Student: The target is a peptidyl-tRNA hydrolase from Protostomia, with this sequence: MSLVQYVVVRGDLNWPVGALIAQGCHSCVSAIVSNLSDEKTREYINALDSMHKVVLKAENAEQLSELSKVLTENEIPFYCWTEQPENIKTCLATVPREKSVLSKYFKQFKLFQ

The starting design is a 63-residue minibinder: GEPYLTERERALAAQVADRYRHVRELEGREAVEALLEEFIEAAGGDERRRRIFRRAREILRAE

Predicted complex (target, then binder):
Amino acid sequence: MSLVQYVVVRGDLNWPVGALIAQGCHSCVSAIVSNLSDEKTREYINALDSMHKVVLKAENAEQLSELSKVLTENEIPFYCWTEQPENIKTCLATVPREKSVLSKYFKQFKLFQ
Amino acid sequence: GEPYLTERERALAAQVADRYRHVRELEGREAVEALLEEFIEAAGGDERRRRIFRRAREILRAE
Repeated sequence: MSLVQYVVVRGDLNWPVGALIAQGCHSCVSAIVSNLSDEKTREYINALDSMHKVVLKAENAEQLSELSKVLTENEIPFYCWTEQPENIKTCLATVPREKSVLSKYFKQFKLFQ
Repeated sequence: GEPYLTERERALAAQVADRYRHVRELEGREAVEALLEEFIEAAGGDERRRRIFRRAREILRAE
């Protein structure tokens, strides 16, 4: 019952907090909408009173790219947002899964504080 | 003259200006000028993106 999205936001941009929250929103919505055929995704969005996210910090765009490669290799769907007009990667969000399935891919990241 | 910006392009330029105003406060004017120049160069022939960045730079310089 503990489905979670893992969300990794760039911490090196020095953007206002609202702009960073928007990046998280972009990637989370995109990960969900791009994967509506996924059973766990449907379960997650049908339990609106209990949606959970883990929000972590990436130190640069390269960490997002490396994470994307690892998730692809392990068949974990995700969405890595590219923000316009800068055309830079800013945030990655996974599809919802049990924390035990996802957590091992994120050990290198700290909580976003 | 400089091309006119659409309403959406002006909104994006203001959004960009807001982001890099924050960066300016943390890293200084020279750093922001360099970042905006890099974004303009990376846009290449994409005139829409170049207009947006140039307008954002104009907004920040006027402050």

Where do they meet?

Tutor: Mainly at two target stretches, N14 to P16 and E83 to E86. The binder's first helix spans both, its second adds F39 against E86, and its third gathers around P85. All structures and binding outcomes here are computed, with none measured in a lab.

Student: Step 1 makes the binder mutations R19L, V23F and F39L. How does binding fare?

Tutor: Predicted binding is greatly impaired, with no reliable placement. R19 forms salt bridges with target E83 and E86, which leucine cannot. Position 23 also grows beside target N14, and 39 shrinks beside E86, so blame is uncertain.

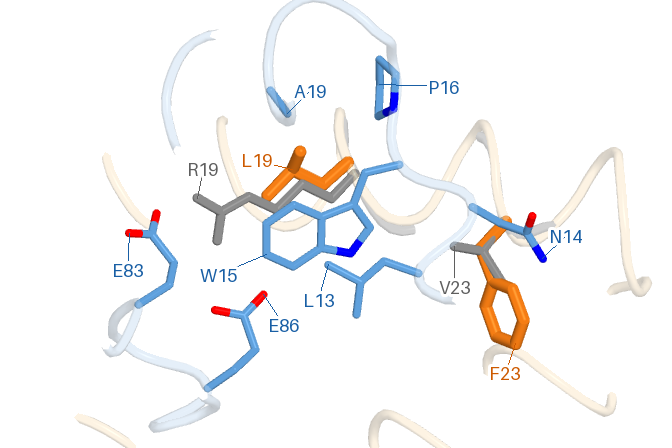
R19L and V23F overlaid on the earlier pose near target N14, W15, E83 and E86, with old side chains gray, new ones orange and target residues blue. The close-ups each come from a single predicted structure, whose polar contacts are dashed; the text goes by what most predictions agree on, which may be fewer bonds.

Student: Would step 2, R19E, L26R and R49K, strengthen the grip?

Tutor: No, the predicted grip is far weaker and the pose uncertain. E19 would face the target's glutamates with a like charge, a plausible cause, though L26's contact with target N14 and R49's hydrogen bond to the P85 backbone are also at stake.

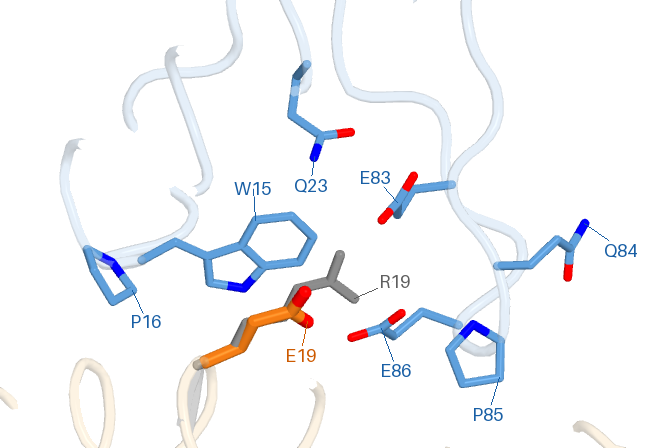
R19E overlaid on the earlier pose near target W15, E83 and E86.

Student: Can step 3, V16S and F53Y, be regarded as beneficial?

Tutor: No, it is predicted to be very detrimental, leaving no convincing complex. Both original residues rest against target P85, and both replacements bring hydroxyls, which may suit that nonpolar ring poorly.

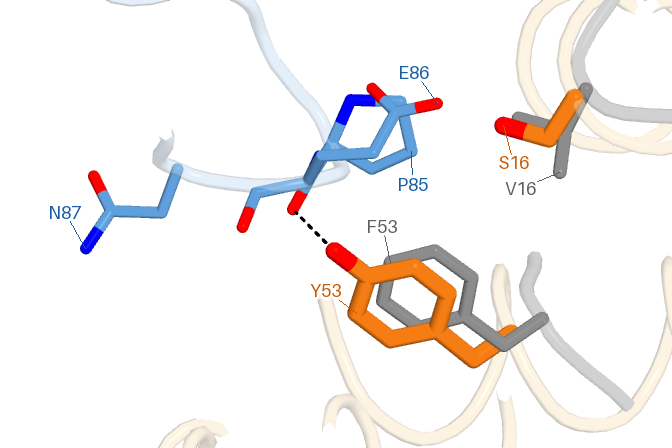
V16S and F53Y beside target P85, E86 and N87.

Student: Does step 4, Y20H, L26N and F39I, improve complementarity?

Tutor: No, modelled binding worsens sharply, without a dependable pose. Y20 lies against target W15 and E86 and hydrogen-bonds to both; histidine may fall short. The other mutations also alter residues touching N14 and E86.

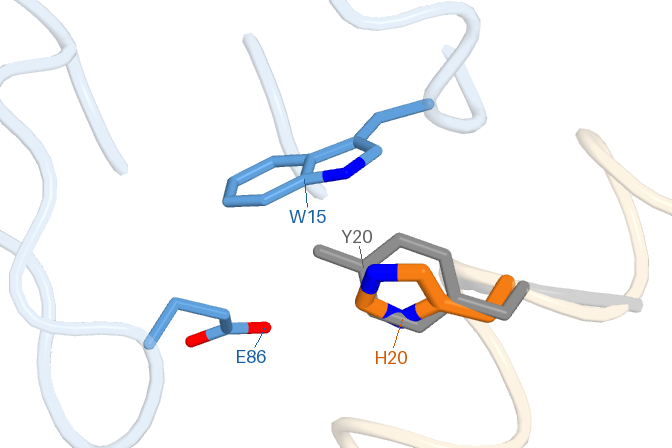
Y20H beside target W15 and E86.

Student: Would you expect step 5, E25R and L26I, to help?

Tutor: Yes, it is predicted to help, and both enter the baseline. I26 touches target N14 as leucine does, while position 25 has no lasting target contact either way. The contacts don't explain the gain.

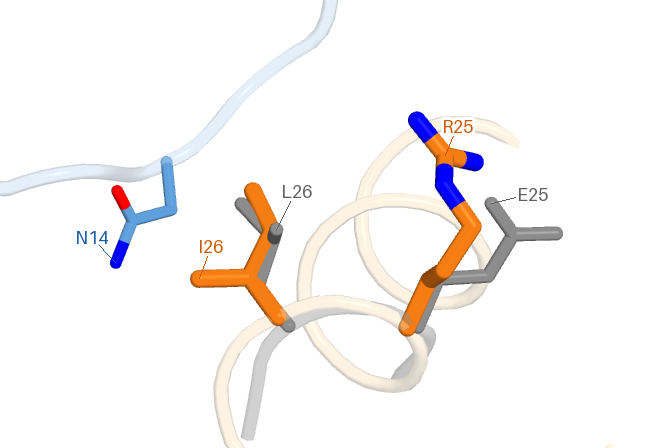
L26I and E25R, with target N14.

Student: What is the outcome of step 6, V16A and R19Y?

Tutor: Computed binding is badly impaired, and the placement is unresolved. Alanine offers target P85 less surface than valine, and tyrosine lacks the charge that pairs with E83 and E86. Either could matter.

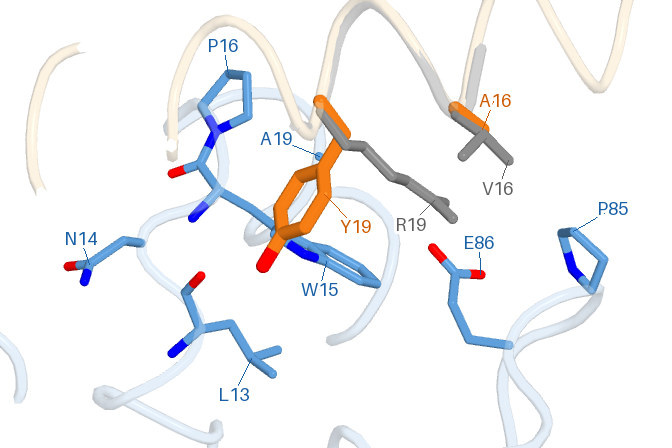
R19Y and V16A overlaid on the earlier pose near target W15, P85 and E86.

Student: Would step 7, D18N, R19K and I26H, tighten the hold?

Tutor: No, predicted binding stays roughly level, so the baseline stands. K19 keeps the salt bridges and the W15 contact, and also meets target P16 and A19. Position 18 still grazes P16, and H26 touches N14. Among the replacements at 19 so far, only this one keeps positive charge and a credible pose, suggesting charge matters.

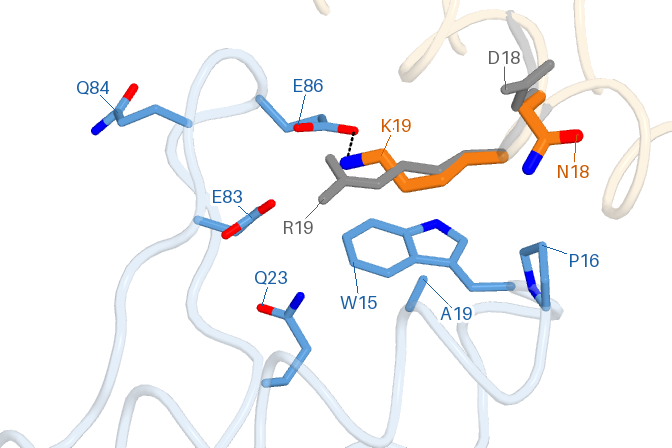
R19K and D18N near target W15, P16, E83 and E86.

Student: Is step 8, H22E, E27K and R49Y, beneficial?

Tutor: No, it is strongly detrimental in the prediction, with no trustworthy pose. In the baseline, H22 and E27 hydrogen-bond to target N14, and R49 to the backbone of P85 and E86. Both anchoring regions change at once.

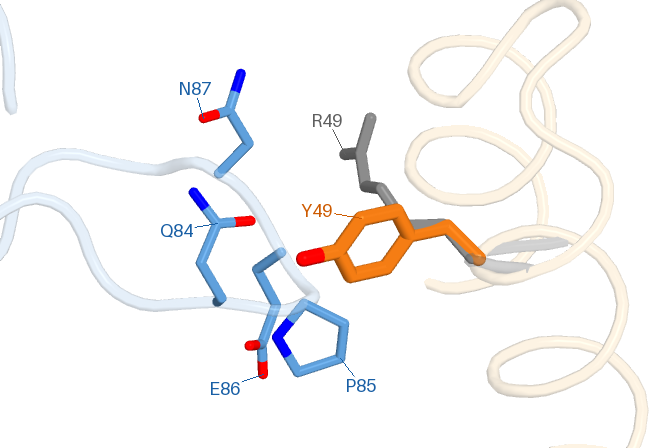
R49Y overlaid on the earlier pose beside target Q84 to N87.

Student: Does step 9, H22S, E37R and F53L, improve the fit?

Tutor: Yes, predicted binding improves, and all three join the baseline. S22 preserves histidine's bond to the target's N14 backbone and its contacts with W15 and P16. L53 keeps P85 but leaves E86, and position 37 stays clear of the target. Binder F39 gains I88 and R49 settles against P85 and N87, while Y20 loses its hydrogen bond to W15. Smaller side chains may let the binder reseat, but no mutation is isolated.

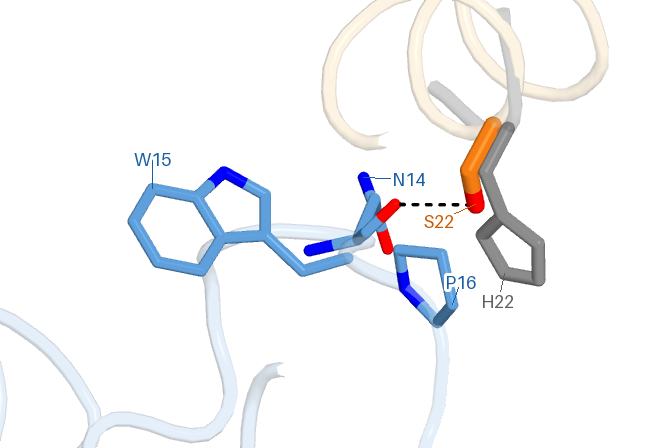
H22S beside target N14, W15 and P16.

Student: Should step 10, Y20N and R49M, aid engagement?

Tutor: No, it should hinder it severely; the model finds no clear pose. Asparagine lacks Y20's broad ring against target W15 and E86, and methionine cannot donate R49's hydrogen bond to P85.

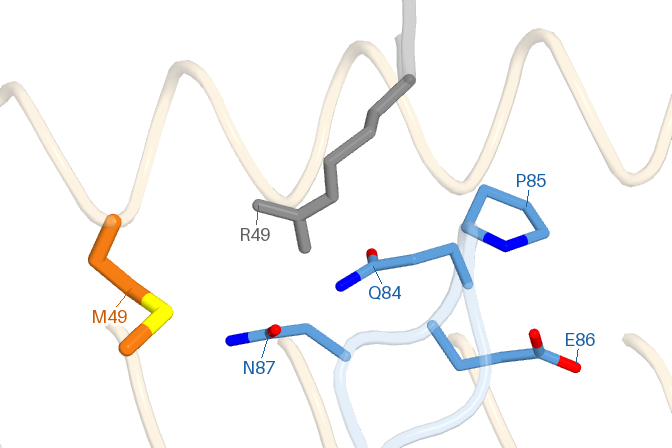
R49M overlaid on the earlier pose beside target Q84 to N87.

Student: How would you characterize step 11, Y20M, S22D and R49Y?

Tutor: Predicted binding is heavily impaired, with the placement in doubt. Methionine cannot supply Y20's hydrogen bond to target E86, aspartate adds charge beside the N14 backbone, and a rigid tyrosine at 49 may fit poorly around P85.

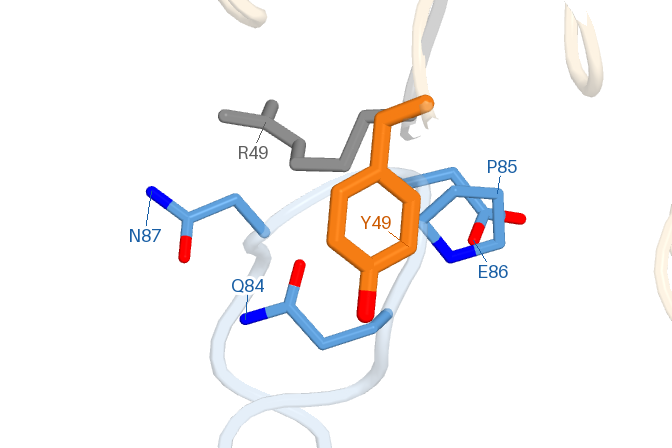
R49Y overlaid on the earlier pose near target P85, E86 and N87.

Student: Would step 12, R49K and L53F, strengthen binding?

Tutor: No, computed binding hardly moves, and the baseline stays. K49 keeps the bond to the target's P85 backbone and adds one to Q84, but leaves N87. F53 regains E86, while binder F39 loses I88 and I52 loses P85. These may offset one another.

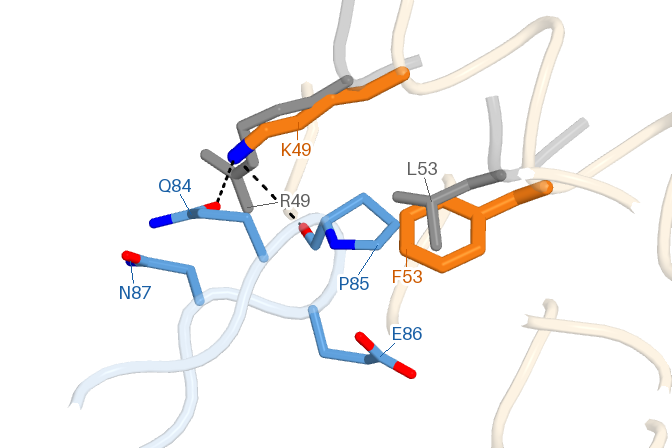
R49K and L53F beside target Q84 to N87.

Student: Can step 13, S22H and R49K, be counted as beneficial?

Tutor: No, it is predicted to be detrimental, so it is dropped. H22 makes the same contacts as serine. K49 bonds to target Q84, but this time misses the P85 backbone as well as N87, which may explain the decline.

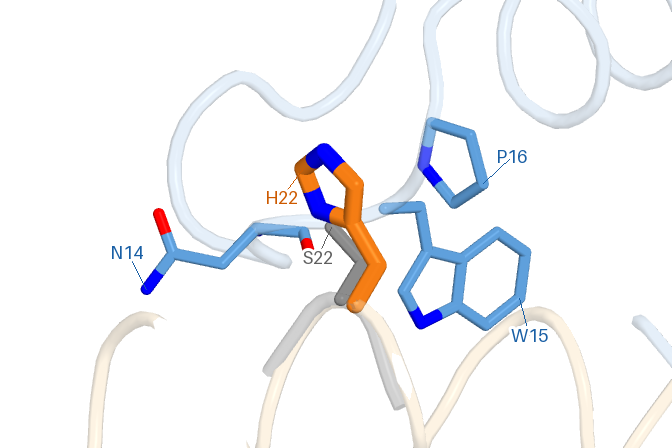
S22H beside target N14, W15 and P16.

Student: Does step 14, G1S, S22H and R37E, improve complementarity?

Tutor: No, modelled binding is essentially unchanged, and the baseline holds. Positions 1 and 37 have no persistent target contact, H22 matches serine's contacts, and binder R19 adds a bond to the target's Q84 backbone. Histidine alone therefore seems an unlikely cause of step 13's decline.

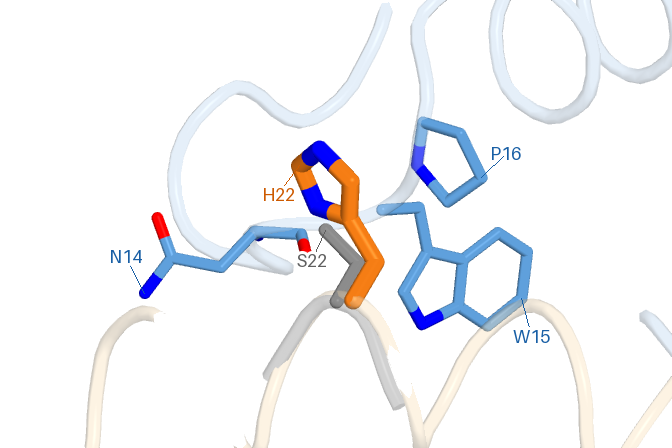
S22H with target N14, W15 and P16.

Student: Would you expect step 15, S22A, E27Q and R49N, to help?

Tutor: No, predicted engagement seems unaffected, so nothing carries forward. A22 retains only target P16, but Q27 still bonds to N14, and binder Y20 recovers its bond to W15. N49 bonds to Q84 and the P85 backbone, suggesting that hydrogen bonding matters more than charge there.

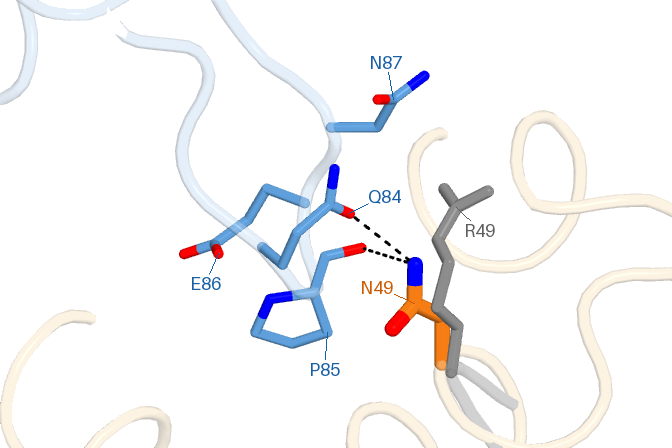
R49N beside target Q84 to N87.

Student: What is the outcome of step 16, G1M and I26K?

Tutor: Predicted binding is about the same, and the baseline remains. Position 1 stays off the target, and K26 lies against target N14 as isoleucine does, so that contact appears to tolerate varied side chains.

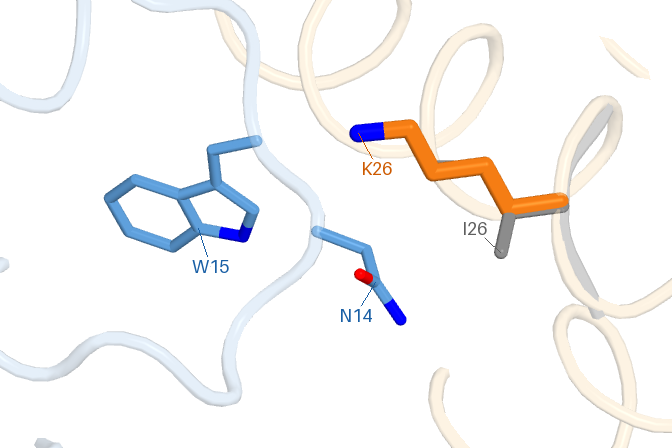
I26K beside target N14 and W15.

Student: Which design is best overall?

Tutor: The one from step 9, carrying H22S, E25R, L26I, E37R and F53L. Its predicted binding is far better than the start's, with a confidently modelled interface: GEPYLTERERALAAQVADRYRSVRRIEGREAVEALLREFIEAAGGDERRRRILRRAREILRAE

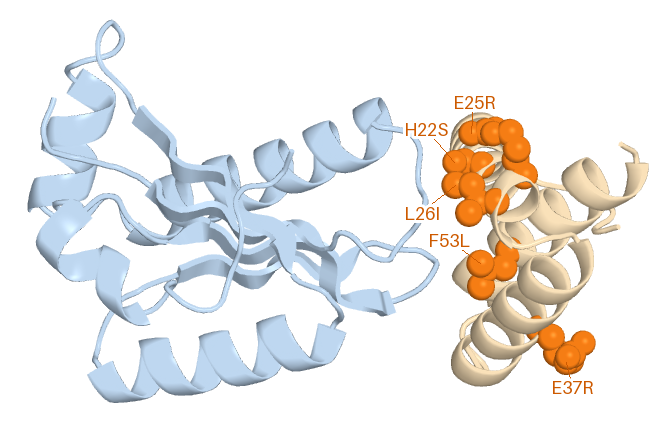
The final complex, target pale blue and binder pale orange, with side chains that differ from the start as orange spheres.

Student: So what does this target want from a binder?

Tutor: The predictions favor arginine or lysine at binder position 19, facing target E83 and E86, and tyrosine at 20, against W15 and E86. Around target P85, they favor nonpolar V16, I52 and leucine or phenylalanine at 53, with F39 nearby and a side chain at 49 that hydrogen-bonds to the P85 backbone. Beside target N14, they favor keeping V23 and a hydrogen-bonding glutamate or glutamine at 27, while 22 accepts serine, histidine or alanine and 26 is fairly permissive.

They argue against losing positive charge at 19, replacing Y20 or F39, shrinking V16, acidic residues at 22, and methionine or tyrosine at 49. Those mutations all come in combinations, so each warning is an inference.